# Mutating a nanobody against an archaeal DNA-binding domain

The surface covered by this nanobody was mostly helical, with short stretches of loop, and mixed hydrophobic side chains with polar and charged ones. It belongs to a double-stranded DNA-binding domain protein from Candidatus Micrarchaeota, of which the sequence shown may be only one domain.

Target: MSEEEELEQIKKKKLEAKKANEQLKATLRVALEEGAYNRIMNVAVANEELYLTAAKNVLVYYKRTGRKMNEVDLLSLLRAIKEQTETKTTITFHKK

Starting nanobody: QVQLAESGGGLVQAGGSLRLSCAASGRTSFILAMGWFRQAPGKERDFVAGIMVGSGNTYYADSVKGRFTITRDNYKNTLYLQMDSLKPEDTAVYYCKGEIPFNLDGGSKEVWGQGTLVTVSS

Predicted complex (target, then binder):
Amino acid sequence: MSEEEELEQIKKKKLEAKKANEQLKATLRVALEEGAYNRIMNVAVANEELYLTAAKNVLVYYKRTGRKMNEVDLLSLLRAIKEQTETKTTITFHKK
Amino acid sequence: QVQLAESGGGLVQAGGSLRLSCAASGRTSFILAMGWFRQAPGKERDFVAGIMVGSGNTYYADSVKGRFTITRDNYKNTLYLQMDSLKPEDTAVYYCKGEIPFNLDGGSKEVWGQGTLVTVSS
């Protein structure tokens, strides 16, 4: 593979990622009530991994139900995701 | 790991009532939402009712609105479906479903109970 072909593939991947990120934000604006949208955008600044995981869960819920998630339910989602992550790191202490 | 166990199904006359229960056990703090689905003979599994654990918001299929009531006892981790004014068309196997958040590597986790048969006779 030539150097020019490698650079073109990298450029294409970056464009696709940027487009996907903008589409994600646009879909989240539709899939969340205003309070929840503001909350998840704050998460995006502070913790990208938590943001992406929560966003994907929000989209699955919206696609399945056609209903927006409110801030209370988003907070419940965030707590559950964080607890799952913390359980993996402390599995021997909290595993039953 | 979350396990769901349904009970309360049976045979009932049209116009009658039944109450289904779904006991959740294991890591129930992971549950985001719970719901009831049903599958009639020869048909696909259809949504009946759902509840968001956090807000308590409830949702119903049009075919059961006003007749069925979904509730959840947070202390017992038990989901209920009160079914009133039952019709022969409500005959189906009823399944309890729990939704658990997933990480970026996977799809949504759905946990299903074994199902409980409801038969409504005329």

All structures here were modeled, and the binding effects estimated from them have not been tested by experiment. Each design added one nanobody mutation to the parent sequence, meaning the best design so far, and was compared with it. Numbering runs sequentially along each chain and follows no antibody scheme.

## Phe30Val

Phe30Val, in CDR1, strengthened predicted binding and entered the parent sequence. Valine lay against target Glu83 and Gln84 just as phenylalanine had, suggesting that the ring was unnecessary. Nanobody Pro101 gained contact with target Ile81 but lost its backbone hydrogen bond to Gln84.

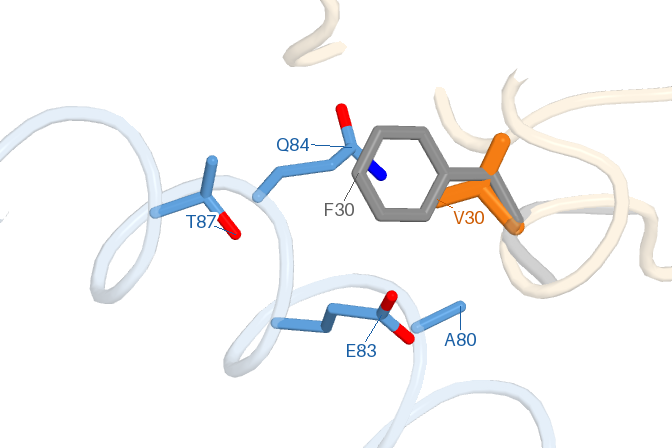
Phe30Val beside target Glu83 and Gln84, with the old side chain gray, the new one orange and target residues blue. Dashes in these pictures mark polar contacts in a single prediction; a bond that most other predictions lack is treated as absent in the text.

## Asn103Thr

With Asn103Thr in CDR3, the design was predicted to bind better, and the mutation was kept. Asparagine had only grazed target Thr53 and Gln84, whereas threonine settled against Gln84. Nanobody Pro101 also recovered its hydrogen bond to that glutamine, so the branched side chain may have steadied the loop.

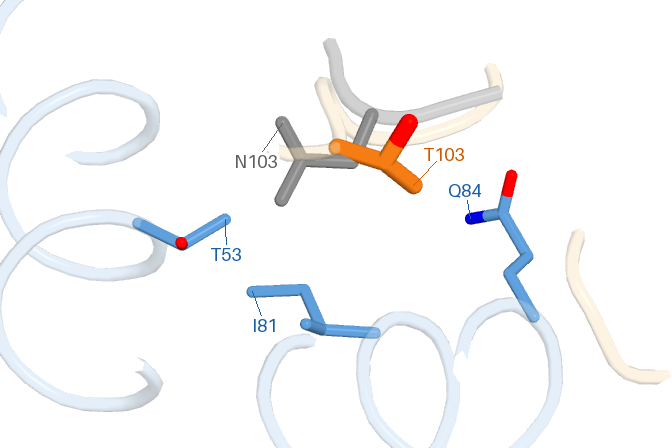
Asn103Thr with target Thr53, Ile81 and Gln84.

## Leu32Phe

Leu32Phe made binding more likely, by the model, and was carried forward. Leucine at this CDR1 position had touched target Ser76 and Leu77. Phenylalanine kept Leu77 and reached Tyr61 and Met69, probably filling this hydrophobic patch more completely. Nanobody Ser29 also came to rest against target Glu83.

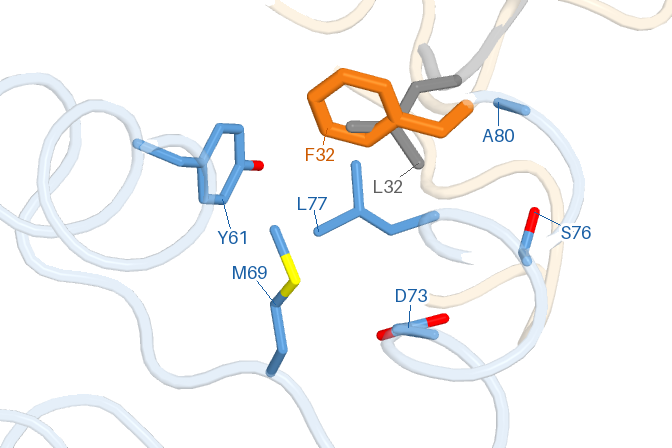
Leu32Phe among target Tyr61, Met69, Ser76 and Leu77.

## Leu104Thr

Leu104Thr left predicted binding about the same, so the parent sequence stood. The CDR3 leucine had rested on target Thr53, while the smaller, more polar threonine merely brushed Glu49 and Thr53. The leucine contact apparently contributed little.

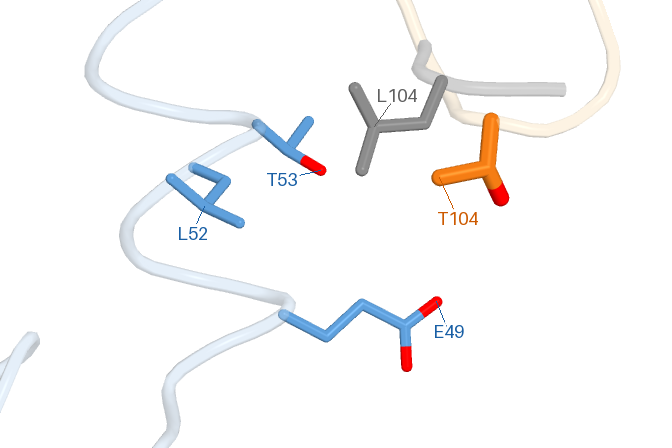
Leu104Thr near target Glu49, Leu52 and Thr53.

## Pro101Lys

The Pro101Lys design was far less likely to bind, by the model, and was dropped. This CDR3 proline had nestled against target Leu77, Ala80 and Ile81, with its backbone hydrogen-bonded to Gln84. The lysine design could not be placed reliably on the target. A flexible, charged side chain plausibly suited neither the nonpolar surface nor the loop's shape.

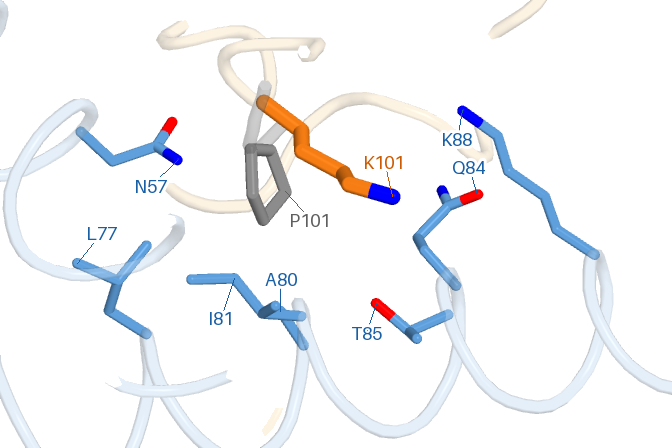
Pro101Lys with target Leu77, Ala80, Ile81 and Gln84.

## Ile31Trp

Predicted binding was much weaker with Ile31Trp, which was discarded. Isoleucine in CDR1 had scarcely reached target Arg79, and tryptophan made only glancing contact with Arg79 and Ala80. These contacts did not explain the loss, although the large ring might have disturbed the loop.

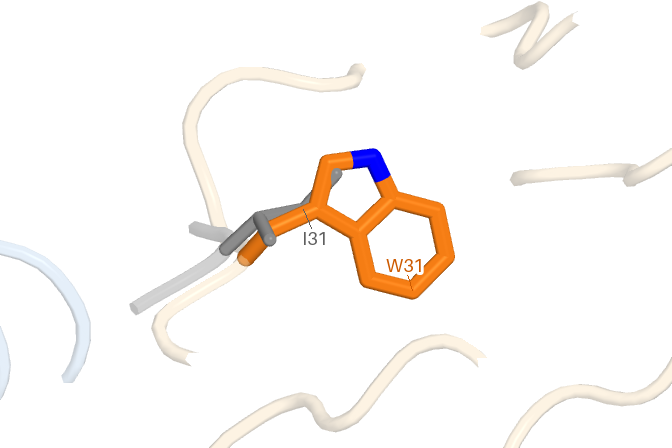
Ile31Trp, with no target residue close enough to be drawn.

## Met52Gly

Met52Gly, in CDR2, was predicted to bind far worse and was not kept. Methionine had lain against target Tyr61 and Asp73, but glycine retained only a faint touch on Asp73. Nanobody Ser55 gained contact with target Val72, while nanobody Phe32 lost target Met69. Removing the side chain probably left a gap and loosened the neighboring packing.

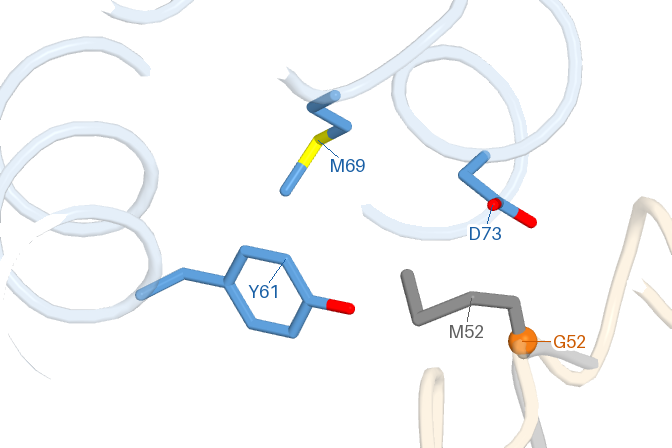
Met52Gly with target Tyr61, Met69 and Asp73.

## Tyr59Asp

Tyr59Asp weakened predicted binding, so tyrosine stayed at this CDR2 position. Both side chains lay against target Arg67, and aspartate added a salt bridge to it. An exposed ion pair competes with water, and it may have been worth less than a broad aromatic face against the arginine.

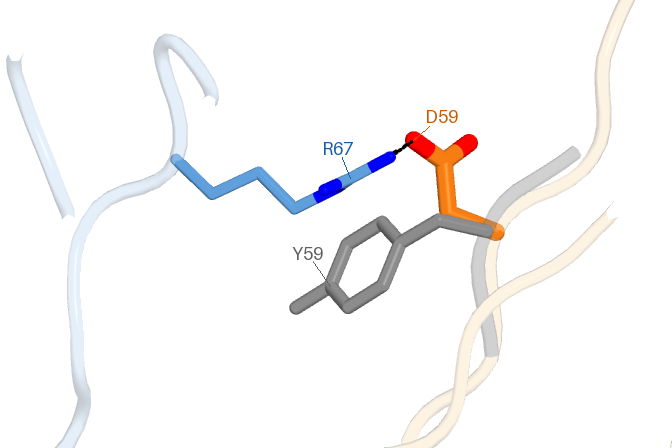
Tyr59Asp beside target Arg67.

## Phe32Gly

After Phe32Gly, predicted binding was far weaker, and the parent sequence was retained. The ring's contacts with target Tyr61, Met69 and Leu77 disappeared, and glycine made no lasting contact of its own. A new contact between nanobody Ile100 and target Gln84 evidently could not make up for the uncovered hydrophobic patch.

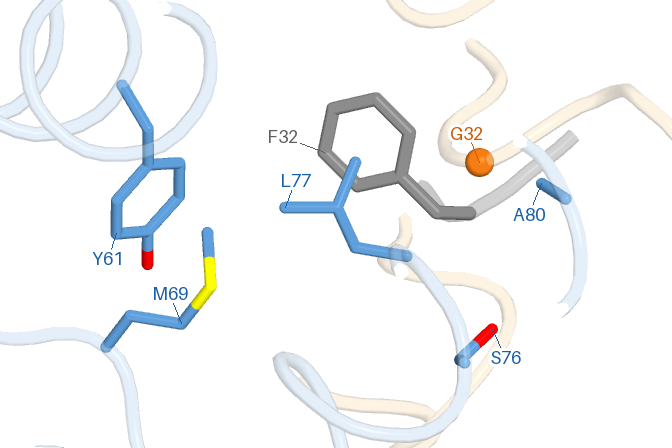
Phe32Gly with target Tyr61, Met69 and Leu77.

## Leu104Ile

Leu104Ile was predicted to bind about as well as the parent sequence and was not adopted. The side chain's contact moved from target Thr53 to Glu49. Together with the threonine result, this suggested a tolerant position at the rim of the interface.

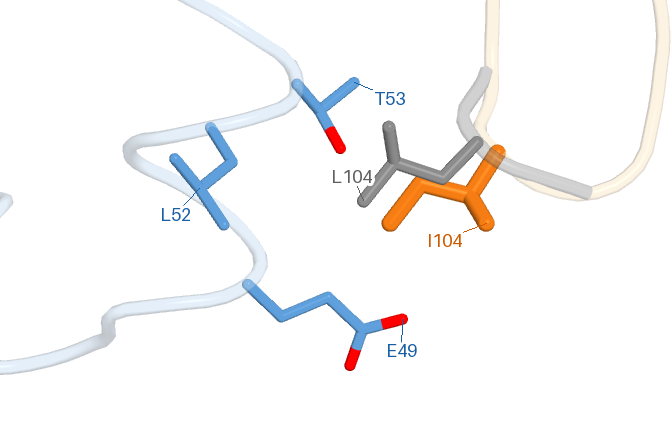
Leu104Ile near target Glu49, Leu52 and Thr53.

## Ser55Leu

Ser55Leu made binding much less likely, by the model, and was set aside. The CDR2 serine had hydrogen-bonded to target Asp73 through both backbone and side chain. Leucine, which has no hydroxyl, lost these bonds and leaned on Val72 instead. Nanobody Asn57 formed a hydrogen bond to target Asp73, but this seemed a poor replacement.

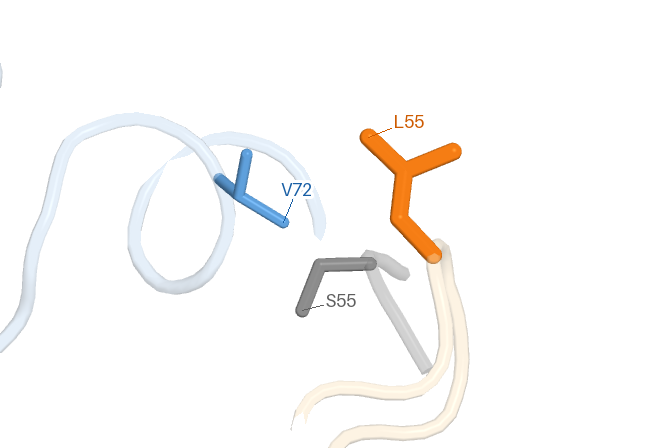
Ser55Leu near target Val72, with the old nanobody laid onto the new pose.

## Thr103Ile

Thr103Ile made little difference to predicted binding, and threonine remained. Isoleucine kept the contact with target Gln84 and added Ile81. Both residues branch at the beta carbon, unlike the original asparagine, so that shape may have mattered more than a hydroxyl or extra nonpolar surface.

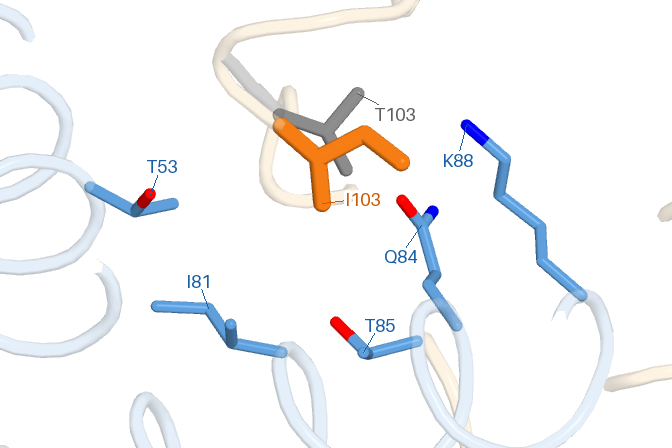
Thr103Ile with target Ile81 and Gln84.

## Met52Tyr

The Met52Tyr design was predicted to bind much worse and went no further. Tyrosine kept methionine's contacts with target Tyr61 and Asp73 and added Met69. Nanobody Ala33 also met target Tyr61, while nanobody Tyr59 hydrogen-bonded to it and touched target Thr65. These gains did not account for the outcome. Since glycine also fared badly, the site may need methionine's intermediate bulk and flexibility.

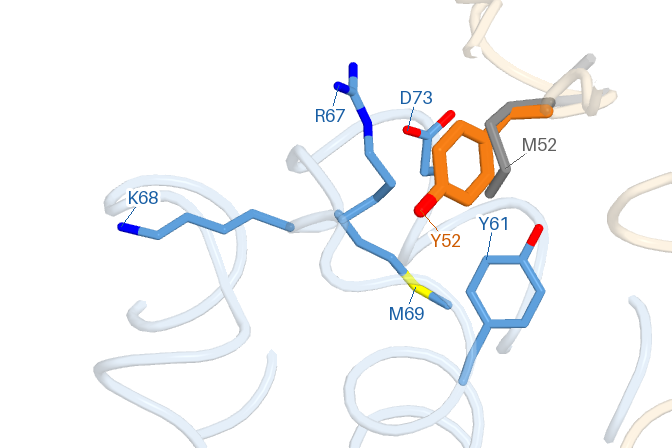
Met52Tyr among target Tyr61, Met69 and Asp73.

## Phe102Trp

With Phe102Trp in CDR3, predicted binding was essentially unchanged, and the parent sequence stood. Phenylalanine had covered target Lys56, Asn57 and Val60, whereas tryptophan covered Thr53 and Lys56. The backbone hydrogen bond to target Asn57 survived, though nanobody Leu104 lost target Thr53. Either ring seemed able to lie along this helix.

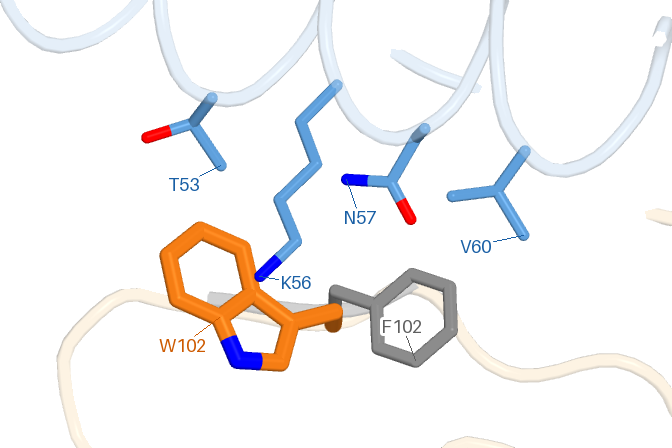
Phe102Trp with target Thr53, Lys56, Asn57 and Val60.

## Phe32Lys

Phe32Lys sharply weakened predicted binding and was dropped. Phenylalanine had sat among target Tyr61, Met69 and Leu77, but the lysine design found no dependable placement. Burying a charge in that patch would probably be costly, consistent with the better showing of leucine and phenylalanine.

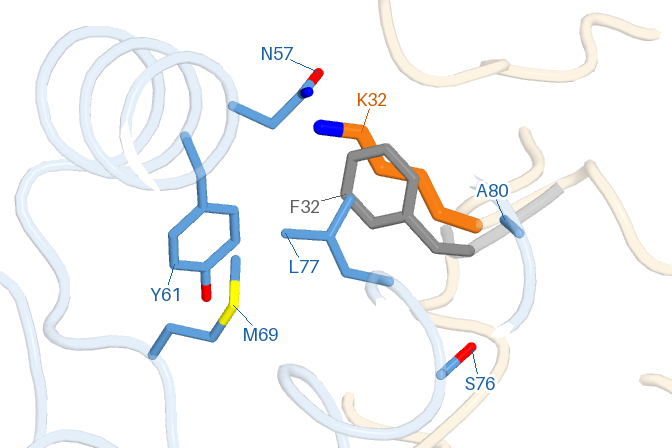
Phe32Lys with target Tyr61, Met69 and Leu77.

## Gly54Asn

By the model, Gly54Asn was far less likely to bind, and glycine was retained in CDR2. Glycine had skimmed target Val72, Asp73 and Ser76, while asparagine pressed against Ser76. Nanobody Ser55 lost its backbone hydrogen bond to target Asp73 and touched Val72, and nanobody Tyr59 gained a hydrogen bond to target Tyr61. The added side chain may have shifted a closely fitting turn.

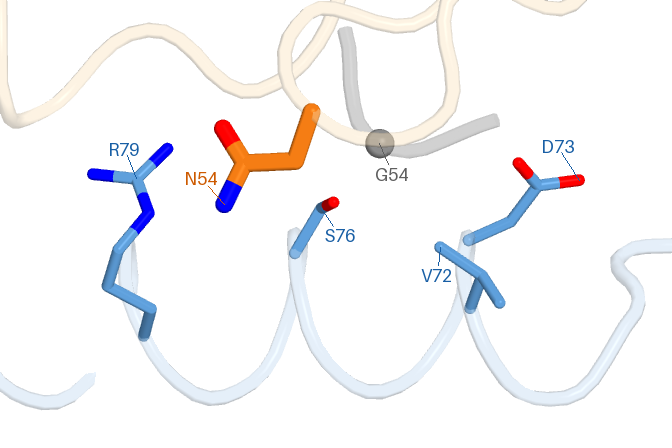
Gly54Asn with target Val72, Asp73 and Ser76.

## The resulting design

The best design overall was Phe30Val + Leu32Phe + Asn103Thr. Its predicted binding was far stronger than that of the starting nanobody, and its interface was modeled with confidence.

Final nanobody: QVQLAESGGGLVQAGGSLRLSCAASGRTSVIFAMGWFRQAPGKERDFVAGIMVGSGNTYYADSVKGRFTITRDNYKNTLYLQMDSLKPEDTAVYYCKGEIPFTLDGGSKEVWGQGTLVTVSS

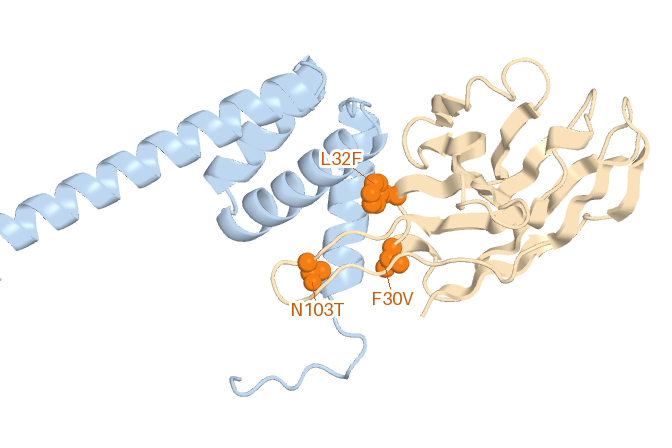
The whole final complex, with the target pale blue, the nanobody pale orange and the side chains that differ from the start as orange spheres.

## What this target wants from a binder

The predictions favored nonpolar side chains fitted to the target's hydrophobic surface: phenylalanine at nanobody position 32 against Tyr61, Met69 and Leu77, methionine at 52 against Tyr61 and Asp73, and proline at 101 against Leu77, Ala80 and Ile81. They also favored keeping nanobody Gly54 and Ser55, a compact turn hydrogen-bonded to target Asp73.

Around this core, the models preferred valine over phenylalanine at nanobody position 30, threonine or isoleucine at 103 beside target Gln84, and tyrosine over aspartate at 59 against target Arg67. Position 102 accepted either aromatic ring tried, and 104 tolerated leucine, isoleucine or threonine. In the final model, nanobody Arg27 and Glu99 formed salt bridges with target Glu83 and Arg64, respectively, though neither was tested by mutation.

The predictions argued against lysine at nanobody positions 32 and 101, glycine at 32 and 52, and the bulkier replacements tried at 31, 52, 54 and 55. They rewarded side chains that suited the size and chemistry of their site, and extra contacts alone did not ensure stronger predicted binding.